# Mutating a minibinder against Bartonella MCO_01188

A tryptophan on a helix stands out in the binding site of the target, the Bartonella UPF0235 protein MCO_01188. Leucines, charged side chains and a strand bearing a phenylalanine lie around it, facing an 88-residue minibinder.

Target: MFHKFDTNGLSLFVYLIPKASVDRIMGIESRNNGKQYLVVRLRAVPEDGKANKALIKFLAKQWKIPSSCISLKSGTTSRYKQLHFSTYLEELKQIWQSLEEHTSK

Starting binder: SEEERLRRERKRLVEEAFRVMEEALEIARRLPGEKELMLDLLNQSFEELSSEGSVSEEEYIARLRAQIAKQKAAIREARRRAREQAAQ

Here is the predicted structure of the unmutated complex.
Amino acid sequence: MFHKFDTNGLSLFVYLIPKASVDRIMGIESRNNGKQYLVVRLRAVPEDGKANKALIKFLAKQWKIPSSCISLKSGTTSRYKQLHFSTYLEELKQIWQSLEEHTSK
Amino acid sequence: SEEERLRRERKRLVEEAFRVMEEALEIARRLPGEKELMLDLLNQSFEELSSEGSVSEEEYIARLRAQIAKQKAAIREARRRAREQAAQ
């Protein structure tokens, strides 16, 4: 699974492609390690936390949640990232609707 | 039409799934002994919700119905156990 709940919210496993031509959620993909990731493309460069900050801002905007609800749990210097979302039902619905759009025609 | 009927049923089930997930989260927070079971069911329910587009509309509806029923049954059992514990 690309997600994991705890009592304080939801963790998502993200594969970040930096220096891309667009900012876009690409969908859920299995990677070479056999695990599932939400693949995100960003224009931001990978250096010095810039891509991490851009990832948080991008997802906050896409899912209409405060960026303060998103924290990076692991992957500071890796493309393989774990984000934690302090979510309630309404934010979860926004995340789900966004994922539906990227997996539907 | 049948297509409209399926779309309305899917929408109804999606809303129900989120409602039941909220209930499970409340139990996980309130009843520590039930936390791991409730979180496991939350993960399963979100996985089923996220399978839209991977299967037919009919199969998606069937999976959501089954998961909602499973989660409701687990919630009932968790509440029953809590009542038994309080009566001791």
């Amino acid at each position: 699974m690309f997600h994991k709940f705890d009592t304080n919210g939801l963790s998502l496993f993200v594969y970040l492609i930096p220096k891309a031509s667009v900012d876009r959620i690409m969908g859920i993909e299995s990677r070479n390690n056999g695990k599932q990731y939400l693949v995100v493309r960003l224009r931001a460069v990978p250096e010095d936390g810039k891509a991490n900050k851009a990832l948080i801002k991008f997802l906050a905007k896409q899912w209409k949640i405060p960026s303060s609800c998103i924290s990076l749990k692991s992957g500071t210097t890796s493309r393989y990232k774990q984000l934690h979302f302090s979510t309630y039902l309404e934010e979860l619905k926004q995340i789900w609707q966004s994922l539906e759009e990227h997996t539907s025609k | 039409s049948e297509e409209e009927r399926l779309r309305r049923e899917r929408k109804r089930l999606v809303e129900e799934a989120f409602r039941v997930m909220e209930e499970a989260l409340e139990i996980a927070r309130r009843l520590p002994g039930e936390k791991e079971l409730m979180l496991d069911l939350l993960n399963q329910s979100f996985e089923e919700l996220s399978s839209e587009g991977s299967v037919s509309e009919e199969e998606y509806i069937a999976r959501l119905r089954a998961q909602i029923a499973k989660q409701k049954a687990a919630i009932r059992e968790a509440r029953r156990r809590a009542r038994e514990q309080a009566a001791q």

The binder's first helix lays Val14 and Phe18 against that tryptophan, Trp96. Its second helix runs along the target's N-terminal stretch, around Phe5. All structures and changes in binding here are computed rather than measured. Mutated residues always belong to the binder.

## 1. Positions 15 and 52

Aspartate in place of Glu15, with arginine in place of Glu52, is predicted to strengthen binding. Asp15 keeps the salt bridge to target Lys93. In the binder's loop, Arg52 turns a like-charge encounter with target Glu100 into a salt bridge, a plausible benefit, though neither mutation is tested alone. Both carry forward.

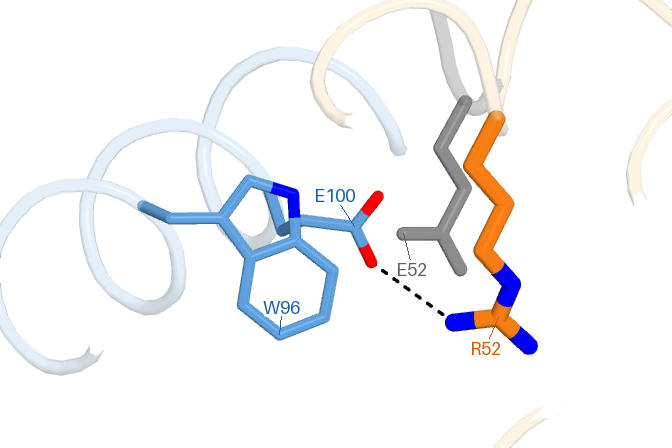
Arginine (orange) in place of Glu52 (gray), with target Trp96 and Glu100 (blue). In every panel, a dashed line is a polar contact in that particular model; the text counts only contacts that most of the models share.

## 2. Positions 25 and 47

With methionine in place of Leu25 and serine in place of Glu47, the modelled interface improves. Met25, on the first helix, reaches target Asp6 as well as Thr7. Ser47, on the second, gives up target Met1 and hydrogen-bonds to His3 through its own backbone. Either could be responsible, and both join the running best.

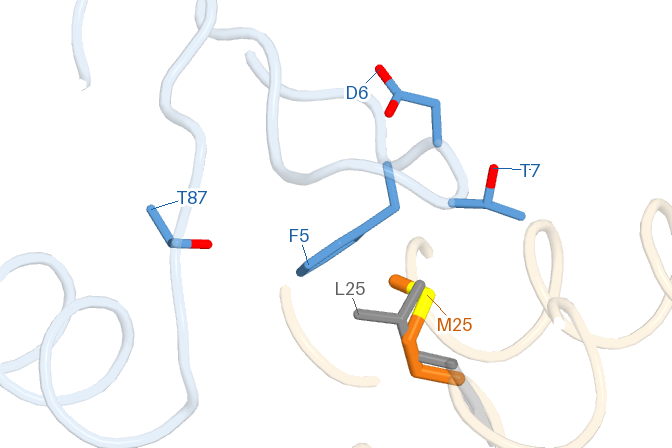
Methionine in place of Leu25, with target Phe5, Asp6 and Thr7.

## 3. Positions 42 and 46

Methionine in place of Leu42, with tryptophan in place of Phe46, is disfavored by the calculation. Met42 still touches target Phe5. The larger ring at 46 gains target Leu10 and Ile95 but loses Leu99, and binder Arg52 loses its salt bridge. Extra bulk may shift the second helix. Neither mutation is kept.

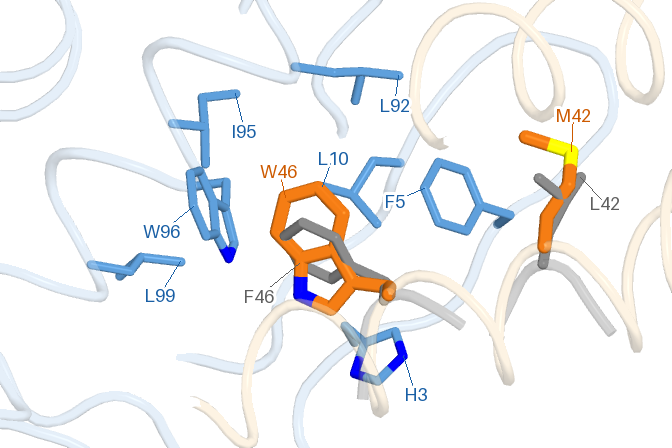
Tryptophan in place of Phe46 and methionine in place of Leu42, with target Phe5, Leu92 and Trp96.

## 4. Position 49

Lysine in place of Leu49 is predicted to weaken binding. Packing and a backbone hydrogen bond to target Trp96 persist, while target Glu100 trades binder Arg52 for Arg10 as its salt-bridge partner. A charged side chain may suit this spot less well than leucine, which stays.

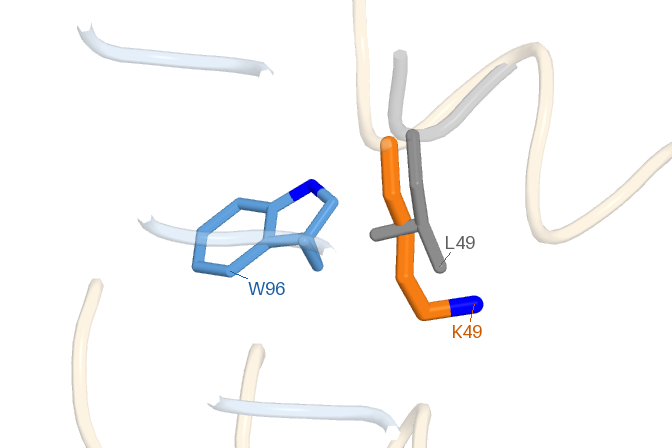
Lysine in place of Leu49, beside target Trp96.

## 5. Positions 46 and 50

Valine in place of Phe46, with tyrosine in place of Ser50, is strongly disfavored by the calculation, and both are dropped. The binder cannot be placed reliably. Valine probably cannot span target His3, Phe5, Leu92, Trp96 and Leu99 as phenylalanine does, and tyrosine may crowd target Phe2.

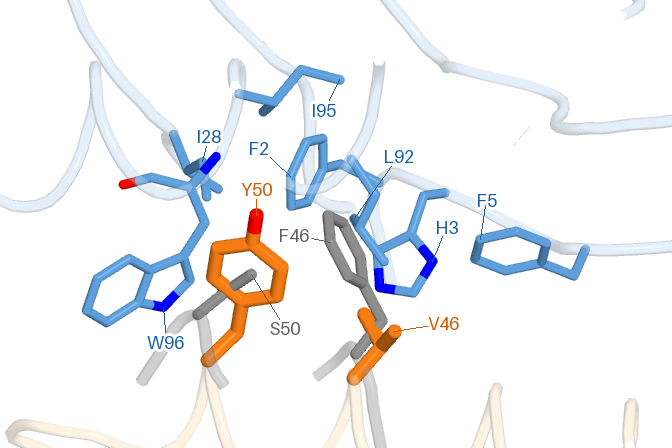
Valine in place of Phe46 and tyrosine in place of Ser50, with target Phe2, Phe5 and Trp96.

## 6. Positions 39 and 50

With valine in place of Leu39 and methionine in place of Ser50, the modelled interface deteriorates sharply. Met50 adds target Leu99 to its Phe2 contact, but the shorter Val39 leaves target Phe5 and Asp6 for Thr7. Binder Met25 and Arg29 also stop packing against that loop. Loosening there may outweigh the gain, and the pair is discarded.

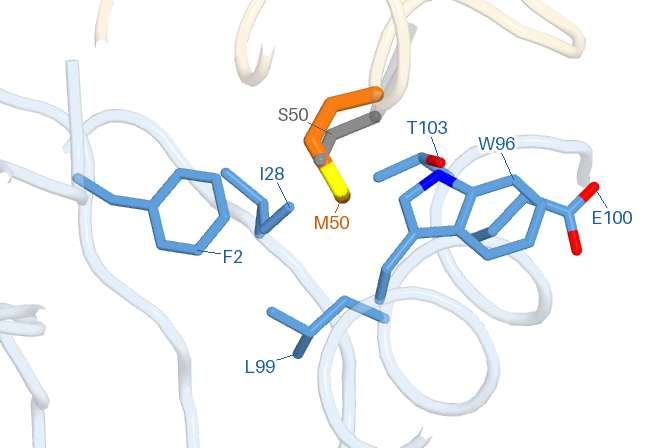
Methionine in place of Ser50, with target Phe2, Trp96 and Leu99.

## 7. Positions 43 and 49

Leucine in place of Asn43, with isoleucine in place of Leu49, is predicted to destabilize the complex greatly. No dependable arrangement emerges. Leucine's side chain cannot reproduce asparagine's hydrogen bond to the backbone of target Phe5, and isoleucine may fit target Trp96 differently. The running best stands.

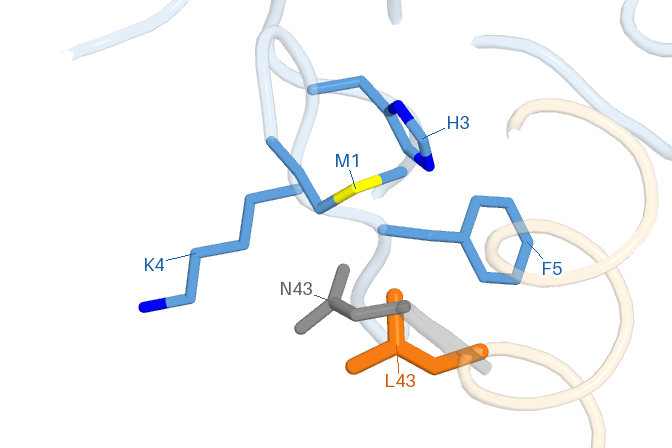
Leucine in place of Asn43, with target His3, Lys4 and Phe5.

## 8. Positions 21 and 46

Tryptophan in place of Met21, with tyrosine in place of Phe46, is heavily disfavored by the calculation. Both original residues touch target Phe5, so enlarging them together may overfill that space, but the model is too uncertain to show it. Neither carries forward.

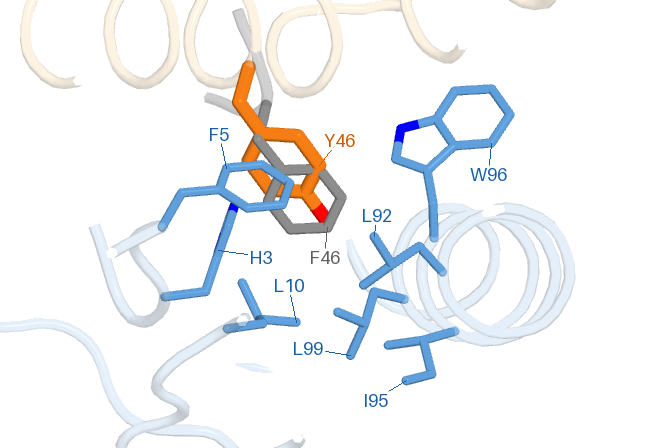
Tyrosine in place of Phe46, with target Phe5, Leu92 and Trp96.

## 9. Position 27

Valine in place of Ile27 leaves predicted binding essentially unchanged. Neither side chain makes lasting contact with the target from this first-helix position, which probably explains the indifference. Ile27 stays.

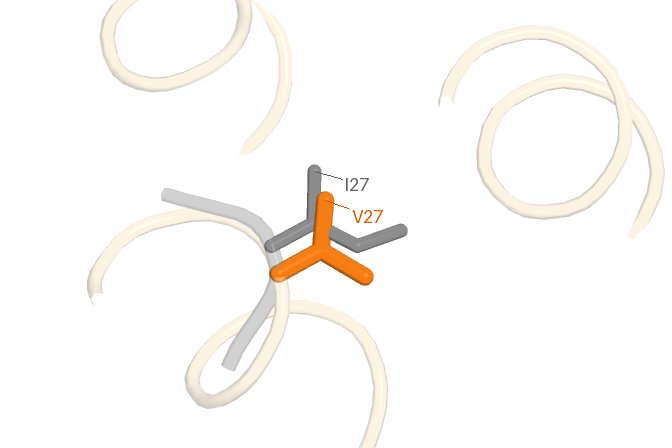
Valine in place of Ile27, with no target residue near enough to draw.

## 10. Positions 25 and 43

Lysine in place of Met25, with serine in place of Asn43, is predicted to weaken binding severely. The binder's position becomes uncertain. Lysine brings charge where methionine rests against target Asp6 and Thr7, and serine may be too short to reach the backbone of target Phe5. Both are set aside.

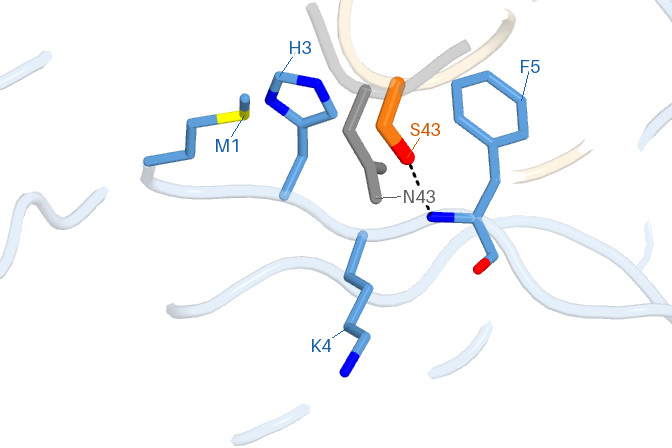
Serine in place of Asn43, with target His3, Lys4 and Phe5.

## 11. Positions 18 and 22

With valine in place of Phe18 and lysine in place of Glu22, the modelled interface deteriorates. Val18 keeps target Leu89, Lys93 and Trp96 but loses Leu92, while Lys22 gains a salt bridge to target Glu90. Binder Leu49 loses its hydrogen bond to Trp96, and binder Ser50 gains one. The new polar contacts may not repay the lost aromatic packing, and the variant is dropped.

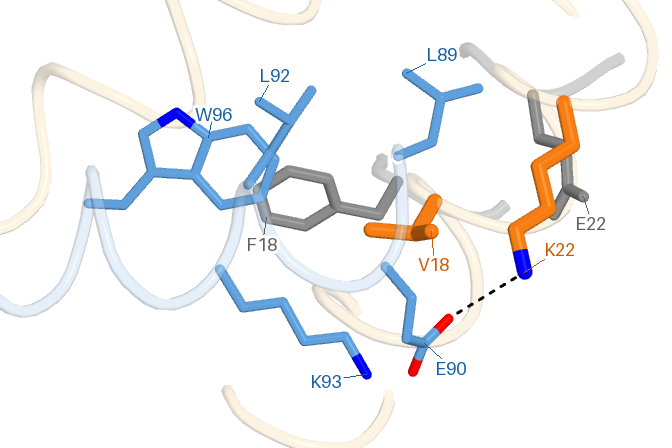
Valine in place of Phe18 and lysine in place of Glu22, with target Leu89, Glu90 and Leu92.

## 12. Position 43

Tyrosine in place of Asn43 is predicted to destabilize the complex markedly. The ring lies against target Met1 and His3, but both the packing against target Phe5 and the hydrogen bond to its backbone disappear. This single mutation suggests that the small amide anchors the binder to the strand. Asn43 remains.

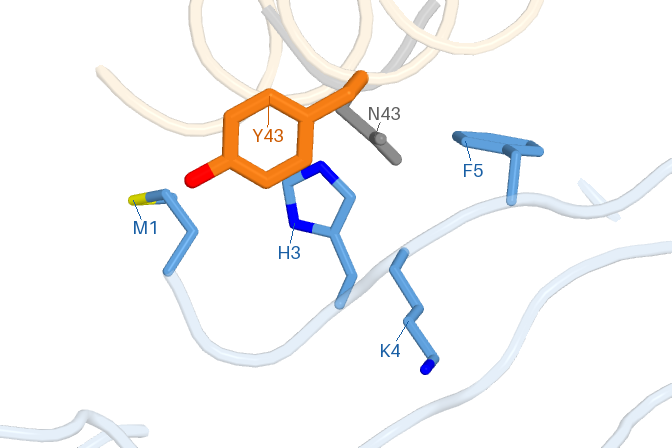
Tyrosine in place of Asn43, with target Met1, His3 and Phe5.

## 13. Position 42

With isoleucine in place of Leu42, the modelled interface holds about level. Both isomers touch target Phe5, which binder Met25 now also reaches. The position seems to tolerate different branching, but the running best keeps leucine.

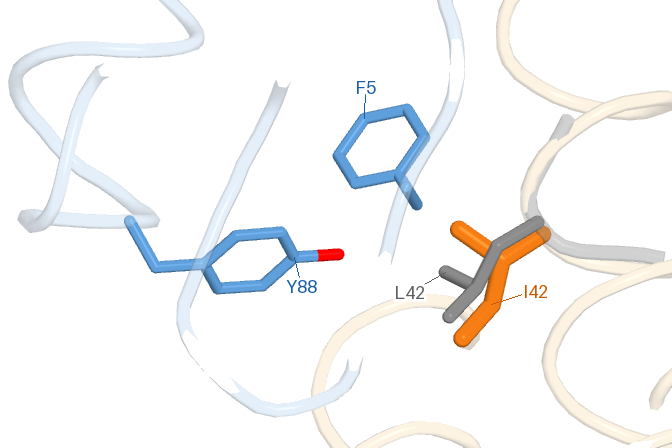
Isoleucine in place of Leu42, with target Phe5 and Tyr88.

## 14. Positions 29 and 50

Asparagine in place of Arg29, with glutamate in place of Ser50, is strongly disfavored by the calculation. No trustworthy complex results. Asparagine may fall short of the target Thr7 backbone, to which arginine hydrogen-bonds, and glutamate would put a charge beside target Phe2. Neither is retained.

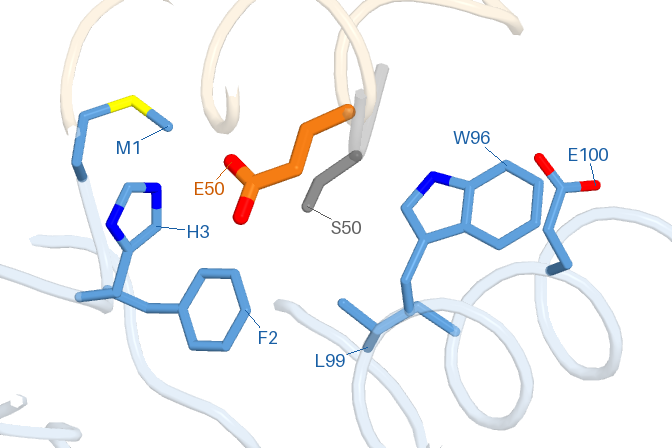
Glutamate in place of Ser50, with target Phe2, Leu99 and Glu100.

## 15. Position 18

Tyrosine in place of Phe18 is predicted to weaken binding greatly. One added hydroxyl leaves the binder without a reliable placement. The niche among target Leu89, Leu92, Lys93 and Trp96 may offer that group neither room nor a partner. Phe18 stays.

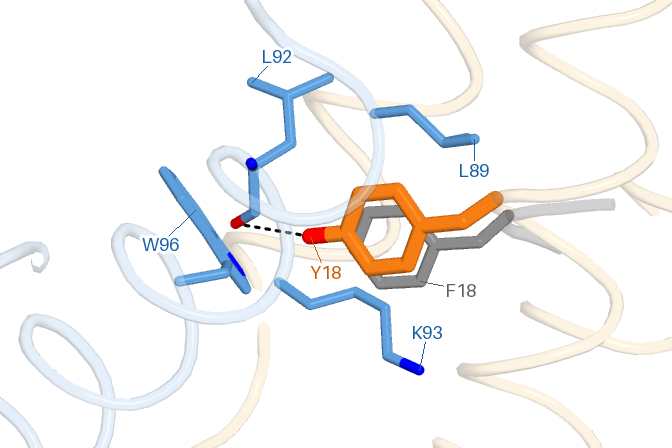
Tyrosine in place of Phe18, with target Leu89, Leu92, Lys93 and Trp96.

## 16. Position 50

Leucine in place of Ser50 is predicted to stabilize the complex and enters the running best. Serine touches only target Phe2, whereas leucine also reaches Trp96 and Leu99, probably filling a nonpolar gap. Methionine also reaches Leu99 in variant 6, so that result may reflect the accompanying Val39 or methionine's different shape.

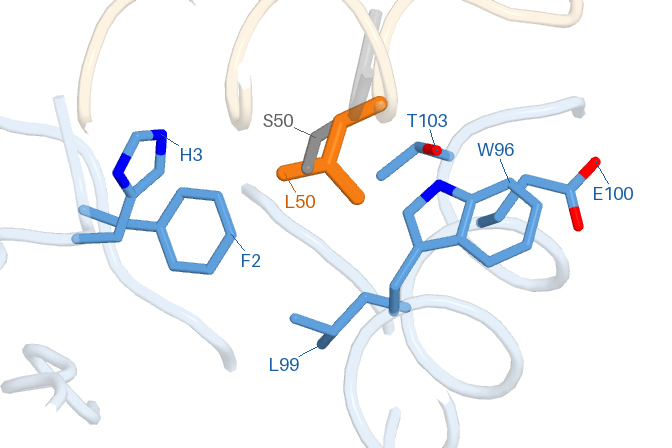
Leucine in place of Ser50, with target Phe2, Trp96 and Leu99.

## 17. Position 49

With tryptophan in place of Leu49, the modelled interface deteriorates badly. Contact with target Trp96 survives, but the backbone hydrogen bond does not. Binder Phe46 loses target Leu92, and binder Ser47 and Arg52 lose their hydrogen bond and salt bridge. Despite new polar contacts to target Lys93 and Glu100, the bulky ring appears to unseat the second helix. Leu49 is retained.

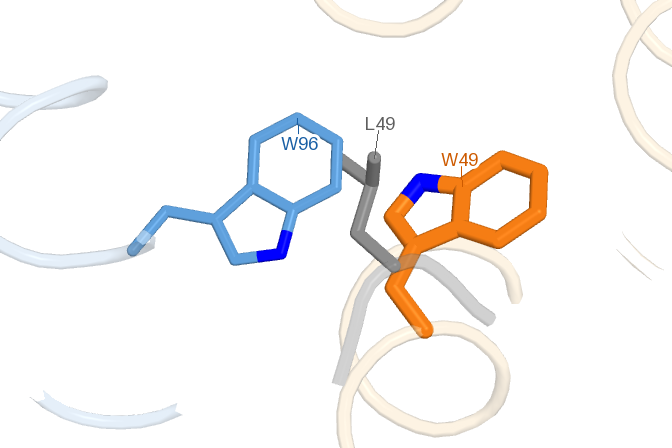
Tryptophan in place of Leu49, beside target Trp96.

## 18. Positions 15 and 52

Tyrosine in place of Asp15, with lysine in place of Arg52, makes little difference to predicted binding. In these models, either residue at 15 only grazes target Lys93. Lys52 preserves the salt bridge to target Glu100, suggesting that either positive side chain serves. The running best is unchanged.

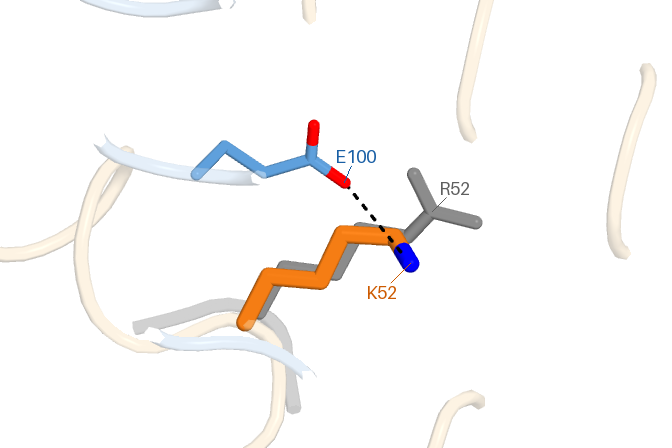
Lysine in place of Arg52, beside target Glu100.

## The resulting design

Variant 16 is the best overall, carrying Asp15, Met25, Ser47, Leu50 and Arg52. The calculation favors it far above the start and models its interface with confidence.

Final binder: SEEERLRRERKRLVDEAFRVMEEAMEIARRLPGEKELMLDLLNQSFSELLSRGSVSEEEYIARLRAQIAKQKAAIREARRRAREQAAQ

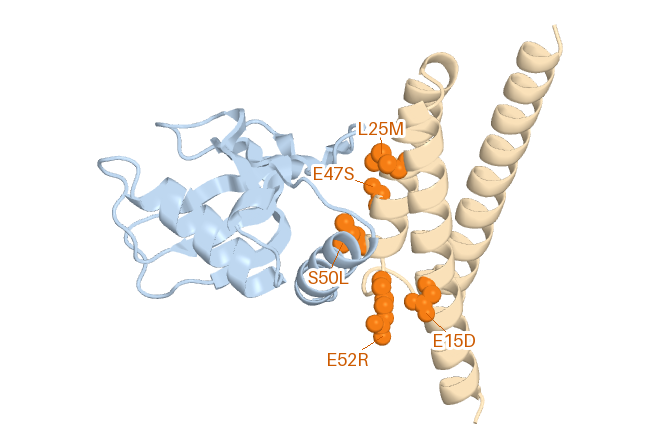
The final complex, with the target pale blue, the binder pale orange and side chains that differ from the start as orange spheres.

The predictions favor a closely fitted nonpolar core around target Trp96 and Phe5. The binder supplies it with phenylalanines at 18 and 46 and leucines at 49 and 50, supported by Val14, Met21, Leu39 and either leucine or isoleucine at 42. Around that core they favor binder Asn43 bonded to the target Phe5 backbone, Met25 and Arg29 against the target's loop at Thr7, Ser47 beside target His3, and a positive charge at 52 facing target Glu100.

The clearest things to avoid, each disfavored alone, are tyrosine at binder position 18 or 43 and lysine or tryptophan at 49. Replacing Phe46, shortening Leu39, or putting tyrosine or glutamate at 50 also looks risky, although that evidence comes only from paired mutations.